The target was the bacterial exodeoxyribonuclease 7 small subunit: MTTETPVEEMSFETAMQELERVVDQLERGDVALDASISLYERGAALKKRCEDELKRAEEKVAAITLDANGQPTGTQPLDAG

The starting binder was an antibody Fv: VH: QVQLVQSGAEVKKPGASVKVSCKAFGYTFTYHVIHWVRQAPGQGLEWVGWIIPMIDISRYAQKFQGRVTMTRDTSISTAYMELSRLRSDDTAVYYCARGAQGYMRVFASWGQGTMVTVSS VL: DIQMTQSPSSVSASVGDRVTIACQASQYISNYLNWYQQRPGKAPQLLIYKASTLHSGVPSRFSGSGSGTDFTLTINSLQPEDFATYYCQQAYSPPVTFGGGTKLEIK

Folding the sequences together gives this model.
């Protein structure tokens, strides 16, 4: 499950799909001890990747809005949510 | 060894909220799930939901969806369950339980329980 | 949701007796069935998981059997500390569900 694309290179969609798969495997509860620990650690890495990609997308939308108005203004519009 | 220590009993009025804590000792908190199970006086056990502390993902039984929130603070190995818009039929002992390693729907260790009483 | 039905709801027995408690699932759950003991005023404790595997530290007088939909907890040679309520729980699919319990009382 973990040998293909490095987590740091995954798209948001791929990282979300893998995270859901990790949660489902943990929920099944029939996993060897070593595999269980690896699943938790992989879940943490995938969760962080999803959050990073979401933040990058939010920053891109805020920048486009400022450009559409013709005036970049500061960092606060990106966090004004 | 493994121990889950819960916050003390609470008395609430209908419409209020309650937040129960569950502090874990004797194991690596983030390598296990935490379940919440309640038991009304003289009744059986009812699953409320679970949280995966490592990744802060929770799932709830349908009947509690929209009224329950499960959180955690990994820096102090503590899980929380908050139940809002309390009704008299929410009166119960609320338990936290640790899922077994690799068998997360096996409740290997239980907290001592927290009595929540909802009365007018 | 998978409903778990326990029988009997209560049973009276003497120290030294053999007691059998049944648990039935409303649909197939393979061997994903757990048993818990709850002494009065105490939290439940895990006895058996995956139908027949004893949890660490559980006396060998406890045994579990069954697969599919029908499961049994057996207690051989009852001891005074065995008078408690017993719950089955399916671990096959969410949501997790419990049986209604079987109260084992001193005759």
């Amino acid at each position: 499950m973990t040998t293909e694309t490095p987590v740091e290179e995954m798209s948001f969609e791929t990282a979300m799909q893998e995270l859901e798969r990790v949660v489902d495997q943990l929920e099944r509860g029939d996993v060897a001890l070593d595999a269980s620990i690896s699943l938790y650690e992989r879940g943490a890495a995938l969760k962080k990747r999803c959050e990073d990609e979401l933040k990058r997308a939010e920053e891109k939308v805020a920048a486009i809005t400022l450009d559409a108005n013709g005036q970049p203004t500061g960092t606060q519009p990106l966090d004004a949510g | 060894q493994v121990q889950l220590v819960q916050s003390g009993a609470e008395v609430k009025k209908p419409g209020a909220s309650v937040k129960v804590s569950c502090k874990a000792f004797g194991y690596t908190f983030t390598y296990h799930v935490i379940h919440w199970v309640r038991q009304a006086p003289g009744q059986g056990l009812e699953w409320v939901g679970w949280i995966i502390p490592m990744i802060d993902i929770s799932r709830y039984a349908q009947k509690f969806q929209g009224r329950v929130t499960m959180t955690r603070d990994t820096s102090i190995s503590t899980a929380y369950m908050e139940l809002s818009r309390l009704r008299s039929d929410d009166t119960a002992v609320y338990y936290c339980a640790r899922g077994a390693q690799g068998y997360m729907r096996v409740f290997a260790s239980w907290g001592q329980g927290t009595m929540v009483t909802v009365s007018s | 949701d998978i409903q778990m039905t326990q029988s009997p709801s209560s049973v009276s027995a003497s120290v030294g007796d053999r007691v059998t408690i049944a648990c039935q699932a409303s649909q197939y759950i393979s061997n994903y069935l757990n048993w818990y003991q709850q002494r009065p005023g105490k939290a439940p404790q895990l006895l058996i998981y995956k139908a027949s595997t004893l949890h660490s530290g559980v006396p060998s007088r406890f045994s579990g059997s069954g697969s599919g939909t029908d499961f049994t907890l057996t207690i051989n040679s009852l001891q005074p500390e065995d008078f408690a309520t017993y719950y089955c729980q399916q671990a096959y699919s969410p949501p997790v569900t419990f049986g209604g319990g079987t109260k084992l009382e001193i005759k």

The site comprised two target helices and the loop between them. One helix presented Leu19, Val23, Leu26 and Glu27, the loop carried Asp30, and the other helix presented residues from Leu33 to Lys47, including Tyr40 and Glu41. The heavy-chain CDRs made most of the contacts. Numbering is sequential along each chain.

All structures and binding outcomes described here were predicted by computation, and none was measured in an assay. Each variant was compared with the parent sequence, meaning the best design up to that point.

## Light-chain P94S

The CDR-L3 mutation P94S was predicted to boost binding greatly. Proline had only grazed target Glu27, whereas serine hydrogen-bonded to it. Heavy-chain Arg105 also gained a salt bridge to Glu27, and the heavy-chain Asp56 backbone bonded to target Lys47, although heavy-chain Ile52 lost contact with target Val23. Better pairing of the Glu27 carboxylate probably contributed to the gain. This variant became the parent sequence.

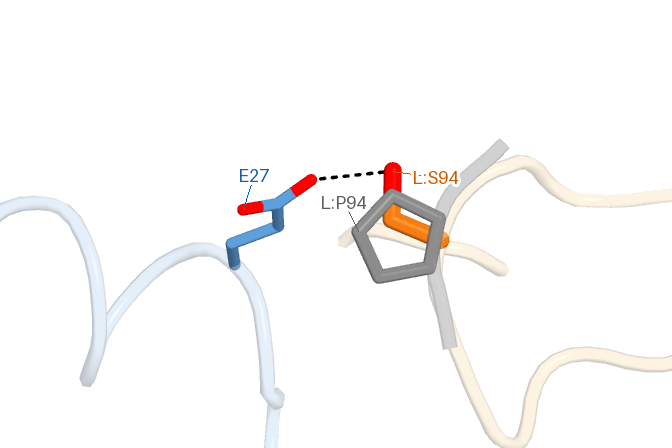
Light-chain P94S beside target Glu27, with the old side chain in gray, the new one in orange and the target residue in blue. In every panel, a dashed line is a polar contact in that particular model; the text goes by what most predictions agree on, which may be fewer bonds.

## Heavy-chain Y31H

Predicted affinity fell sharply with Y31H in CDR-H1. Tyrosine had rested against target Ile37, Tyr40 and Glu41 and hydrogen-bonded to Glu41. Histidine kept only the Ile37 contact, suggesting that its smaller ring could not span this stretch of helix.

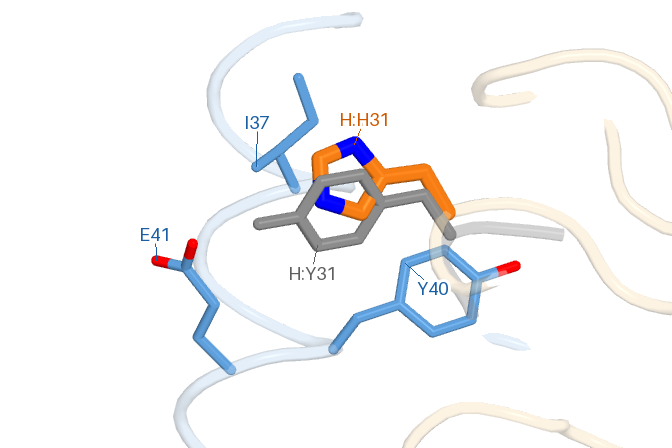
Heavy-chain Y31H with target Ile37, Tyr40 and Glu41.

## Heavy-chain I55F

Computed binding went up with I55F in CDR-H2. Isoleucine had contacted target Gly43 and Ala44. Phenylalanine kept those contacts and the backbone hydrogen bond to target Lys47, and also reached Leu19, Val22, Val23, Leu26 and Tyr40, bridging the helices. The ring plausibly suited this hydrophobic surface, though contacts shifted elsewhere too, so the added packing may not have been the cause. The mutation was carried forward.

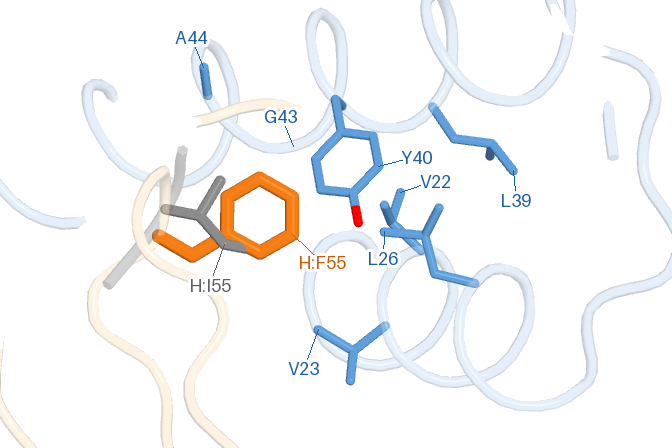
Heavy-chain I55F among target Val22, Val23, Leu26, Tyr40, Gly43 and Ala44.

## Heavy-chain Q101R

In CDR-H3, Q101R was expected to reduce affinity. Glutamine had lain against target Leu33 and Ser36, forming a hydrogen bond with the serine. Arginine touched Leu33 and Ile37 instead, and heavy-chain Tyr103 lost its hydrogen bond to target Asp30. The longer, charged side chain appeared to be a poorer partner for Ser36.

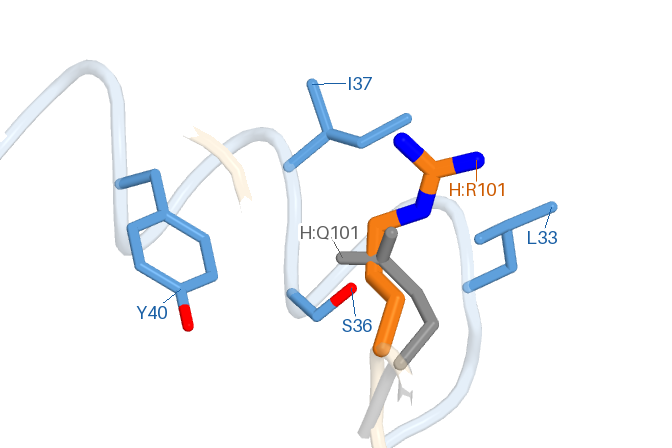
Heavy-chain Q101R with target Leu33, Ser36, Ile37 and Tyr40.

## Heavy-chain Y31R

Y31R was predicted to diminish binding severely. In the parent sequence, tyrosine contacted target Tyr40 and hydrogen-bonded to Glu41. Arginine could in principle pair with that glutamate, but the variant could not be placed reliably, leaving its contacts unknown. Together with the histidine result, this suggested a need for tyrosine's size and shape.

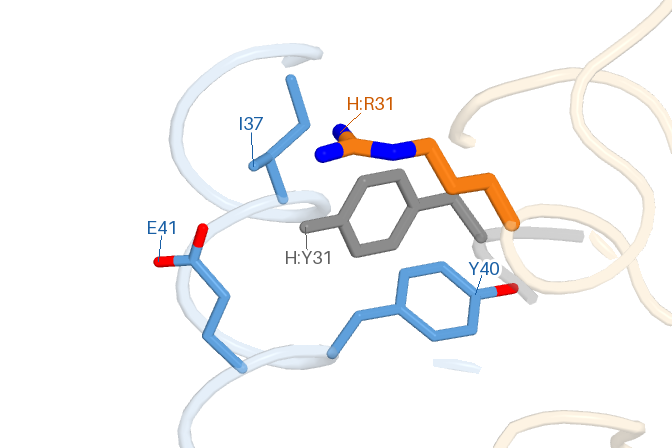
Heavy-chain Y31R near target Ile37, Tyr40 and Glu41.

## Heavy-chain Y103R

Computed binding was essentially unchanged by Y103R in CDR-H3. Tyrosine's hydrogen bond and packing with target Asp30 gave way to a salt bridge, and light-chain Lys50 gained packing against the same aspartate. One polar interaction apparently substituted for another, and the parent sequence was retained.

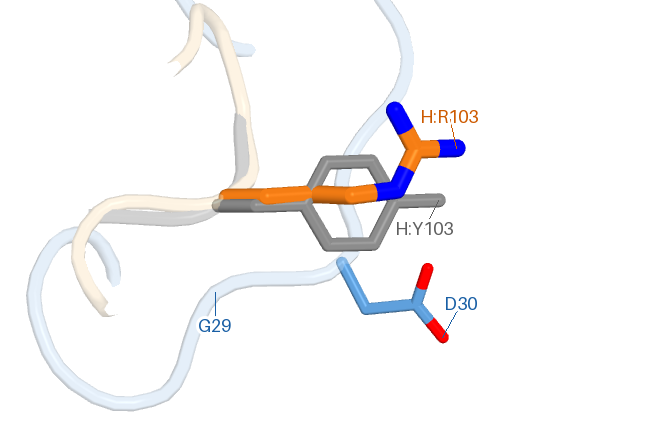
Heavy-chain Y103R beside target Gly29 and Asp30.

## Heavy-chain V33A

Predicted affinity rose with V33A in CDR-H1. Valine made only marginal contact with target Tyr40 in the parent sequence, whereas alanine formed a backbone hydrogen bond to it. A smaller side chain may have eased the approach to Tyr40. Heavy-chain Tyr103 lost its hydrogen bond to target Asp30, but the variant became the new parent sequence.

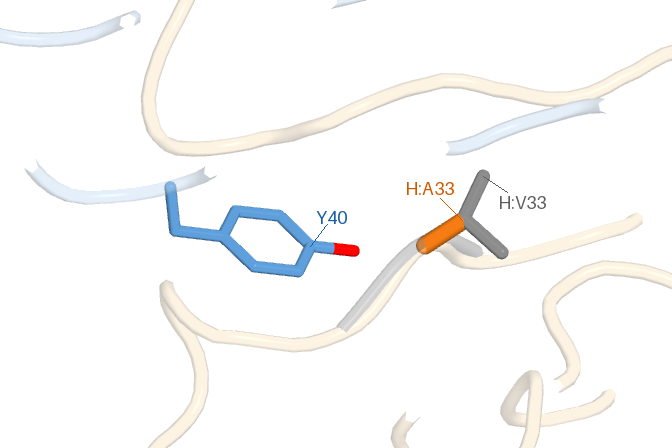
Heavy-chain V33A next to target Tyr40.

## Heavy-chain M54Y

With M54Y in CDR-H2, computed binding went down steeply. Methionine had fitted against target Tyr40 and Ala44. No dependable bound arrangement emerged for the variant, so contacts could not explain the loss. A rigid ring may have been too bulky for a space that accepted flexible methionine.

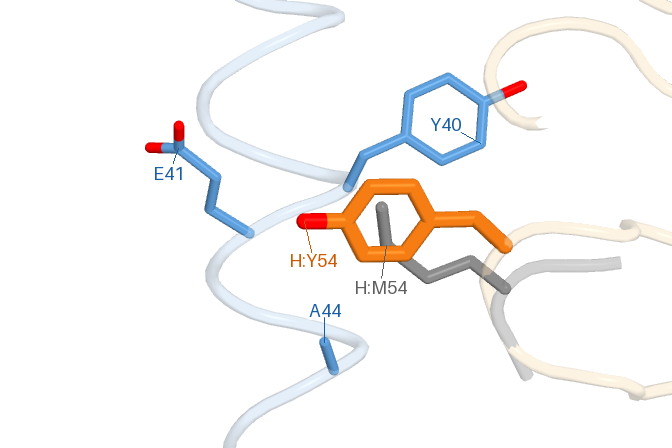
Heavy-chain M54Y with target Tyr40, Glu41 and Ala44.

## Heavy-chain Q101G

The mutation Q101G was predicted to diminish binding. Glycine scarcely reached target Leu33 and Ser36 and lacked glutamine's hydrogen bond. Backbone bonds from heavy-chain Gly102 to target Ser36 and from heavy-chain Ala33 to target Tyr40 also disappeared, suggesting that glutamine helped position the surrounding loops.

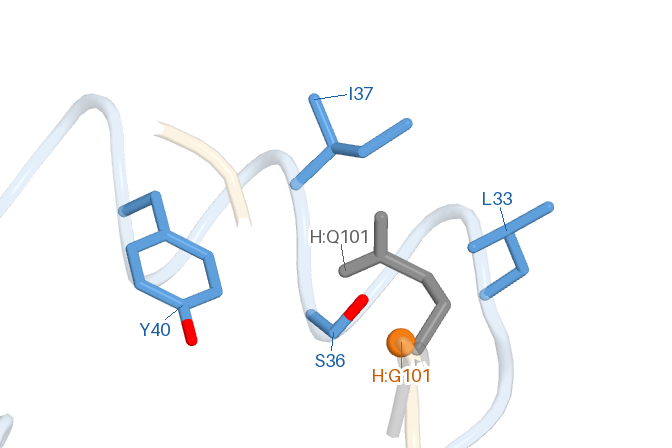
Heavy-chain Q101G near target Leu33, Ser36, Ile37 and Tyr40.

## Light-chain S94H

Predicted affinity held roughly steady with S94H. Histidine only brushed target Glu27, giving up serine's hydrogen bond. In the heavy chain, Ala33 lost its bond to target Tyr40 and Arg59 its salt bridge to target Asp24, while Tyr103 regained its bond to target Asp30. The earlier benefit of P94S may therefore have owed more to removing proline than to serine's own hydrogen bond. Serine was kept.

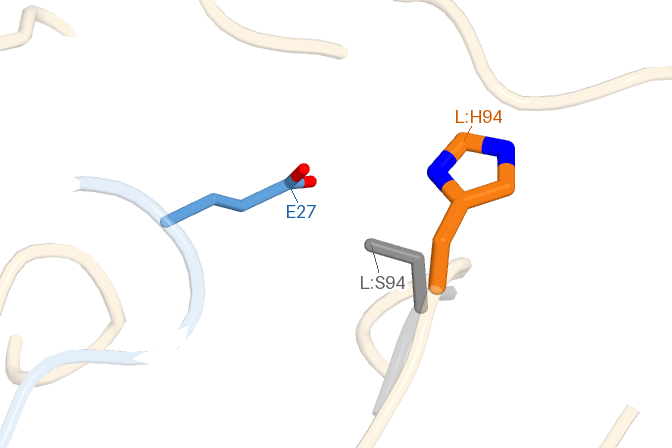
Light-chain S94H beside target Glu27.

## Heavy-chain Q101V

Computed binding went down with Q101V. Valine preserved contact with target Leu33 but not Ser36, and heavy-chain Ala33 lost its bond to target Tyr40. Arginine, glycine and valine had all forfeited the Ser36 hydrogen bond, making it a likely reason for the preference for glutamine.

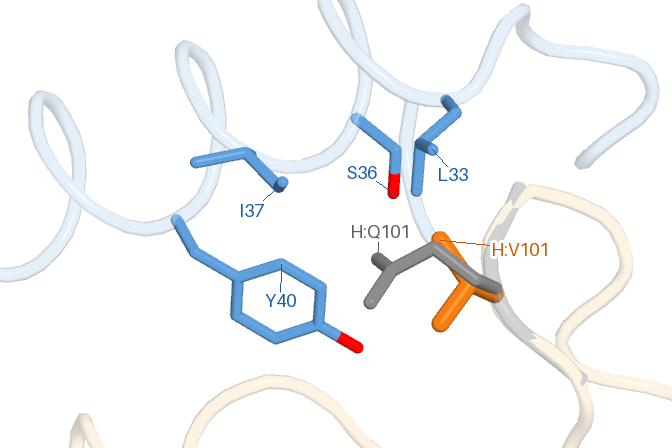
Heavy-chain Q101V with target Leu33, Ser36, Ile37 and Tyr40.

## Heavy-chain F55Y

F55Y left predicted affinity about the same. Tyrosine retained most of phenylalanine's packing and hydrogen-bonded to the backbone of target Leu39 and Tyr40. However, the backbone bond to target Lys47 was lost, and heavy-chain Arg72 came close to that like-charged lysine. These effects may have cancelled, and phenylalanine stayed.

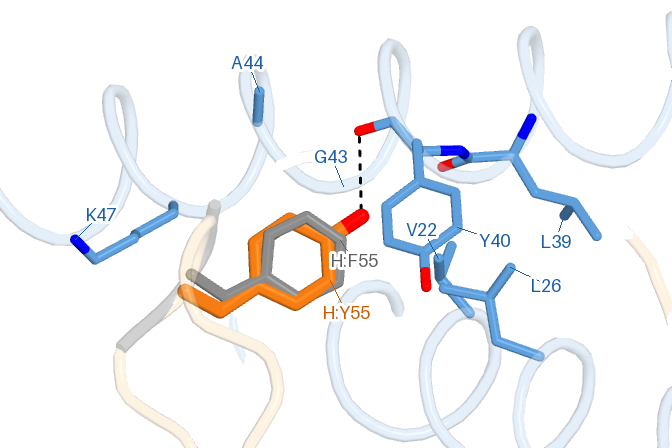
Heavy-chain F55Y among target Val22, Leu26, Leu39, Tyr40 and Lys47.

## Heavy-chain F55V

Little change in computed binding followed F55V. Valine contacted only target Gly43 and Lys47, keeping the backbone hydrogen bond but no longer bridging the helices. The contacts did not explain why valine matched phenylalanine when isoleucine, in an earlier parent sequence, had not. A ring was evidently not required, although Phe55 was retained.

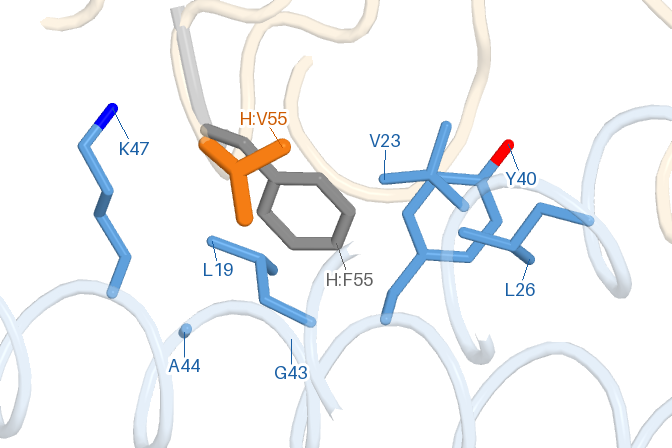
Heavy-chain F55V with target Leu19, Val23, Leu26, Tyr40, Gly43 and Lys47.

## Heavy-chain R105F

The CDR-H3 mutation R105F was expected to reduce affinity greatly. Arginine had engaged target Glu27 through packing, a salt bridge and a hydrogen bond to its backbone. The variant's binding geometry was uncertain, but phenylalanine can supply neither polar interaction, which probably accounted for the loss.

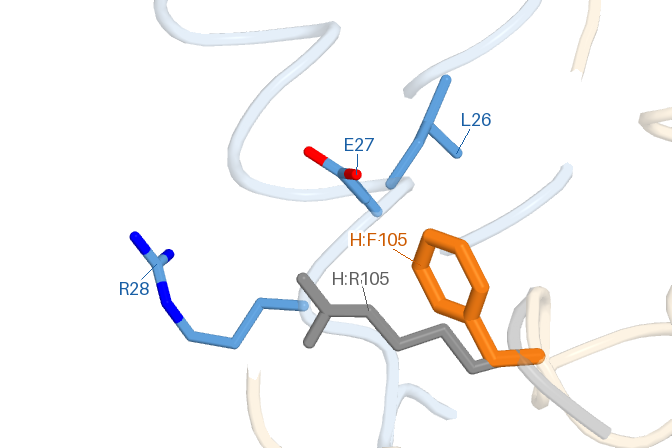
Heavy-chain R105F, overlaid on the pose of the parent sequence, with target Leu26, Glu27 and Arg28.

## Light-chain Y32N

In CDR-L1, Y32N had no appreciable effect on predicted affinity. Tyrosine had touched and hydrogen-bonded to target Asp30, whereas asparagine made no persistent target contact. Heavy-chain Tyr103 regained its hydrogen bond to Asp30, perhaps compensating. The mutation was not carried forward.

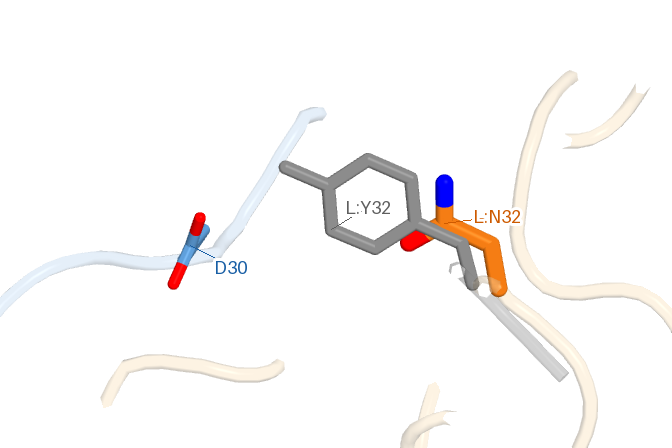
Light-chain Y32N near target Asp30.

## Final design and target preferences

The best design combined light-chain P94S with heavy-chain V33A+I55F, and its computed binding was far above that of the starting Fv: VH: QVQLVQSGAEVKKPGASVKVSCKAFGYTFTYHAIHWVRQAPGQGLEWVGWIIPMFDISRYAQKFQGRVTMTRDTSISTAYMELSRLRSDDTAVYYCARGAQGYMRVFASWGQGTMVTVSS VL: DIQMTQSPSSVSASVGDRVTIACQASQYISNYLNWYQQRPGKAPQLLIYKASTLHSGVPSRFSGSGSGTDFTLTINSLQPEDFATYYCQQAYSSPVTFGGGTKLEIK

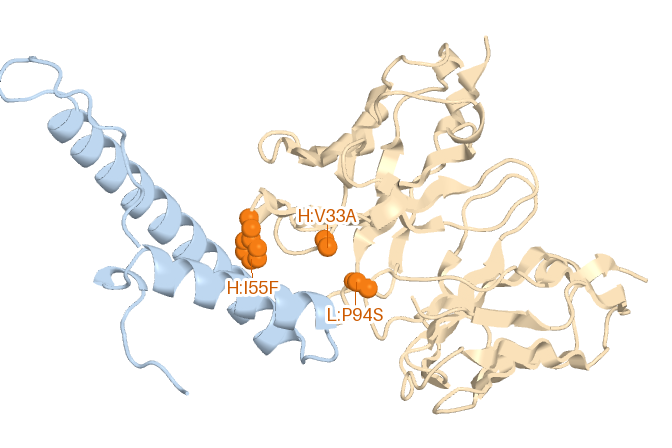
The final complex, with the target in pale blue, the binder in pale orange and the side chains of light-chain P94S and heavy-chain V33A+I55F as orange spheres.

The predictions favored a binder that covered the hydrophobic face of the helices and supplied partners for the polar residues around it. The clearest preferences lay in the heavy chain: tyrosine at position 31 against target Ile37, Tyr40 and Glu41, flexible methionine at 54 against Tyr40 and Ala44, a glutamine amide at 101 for Ser36, and positively charged arginine at 105 for Glu27. Heavy-chain Trp50, Arg59 and Gly102 and light-chain Lys50 also made polar contacts but were not varied.

Small alanine was favored over valine at heavy-chain 33. Phenylalanine was favored over isoleucine at heavy-chain 55, where tyrosine and valine did about as well as phenylalanine. Light-chain 94 accepted serine or histidine, and heavy-chain 103 and light-chain 32, both beside target Asp30, each tolerated a polar replacement. The predictions argued against proline at light-chain 94 and, in the heavy chain, against histidine or arginine at 31, tyrosine at 54, phenylalanine at 105, and residues at 101 that gave up the hydrogen bond to target Ser36.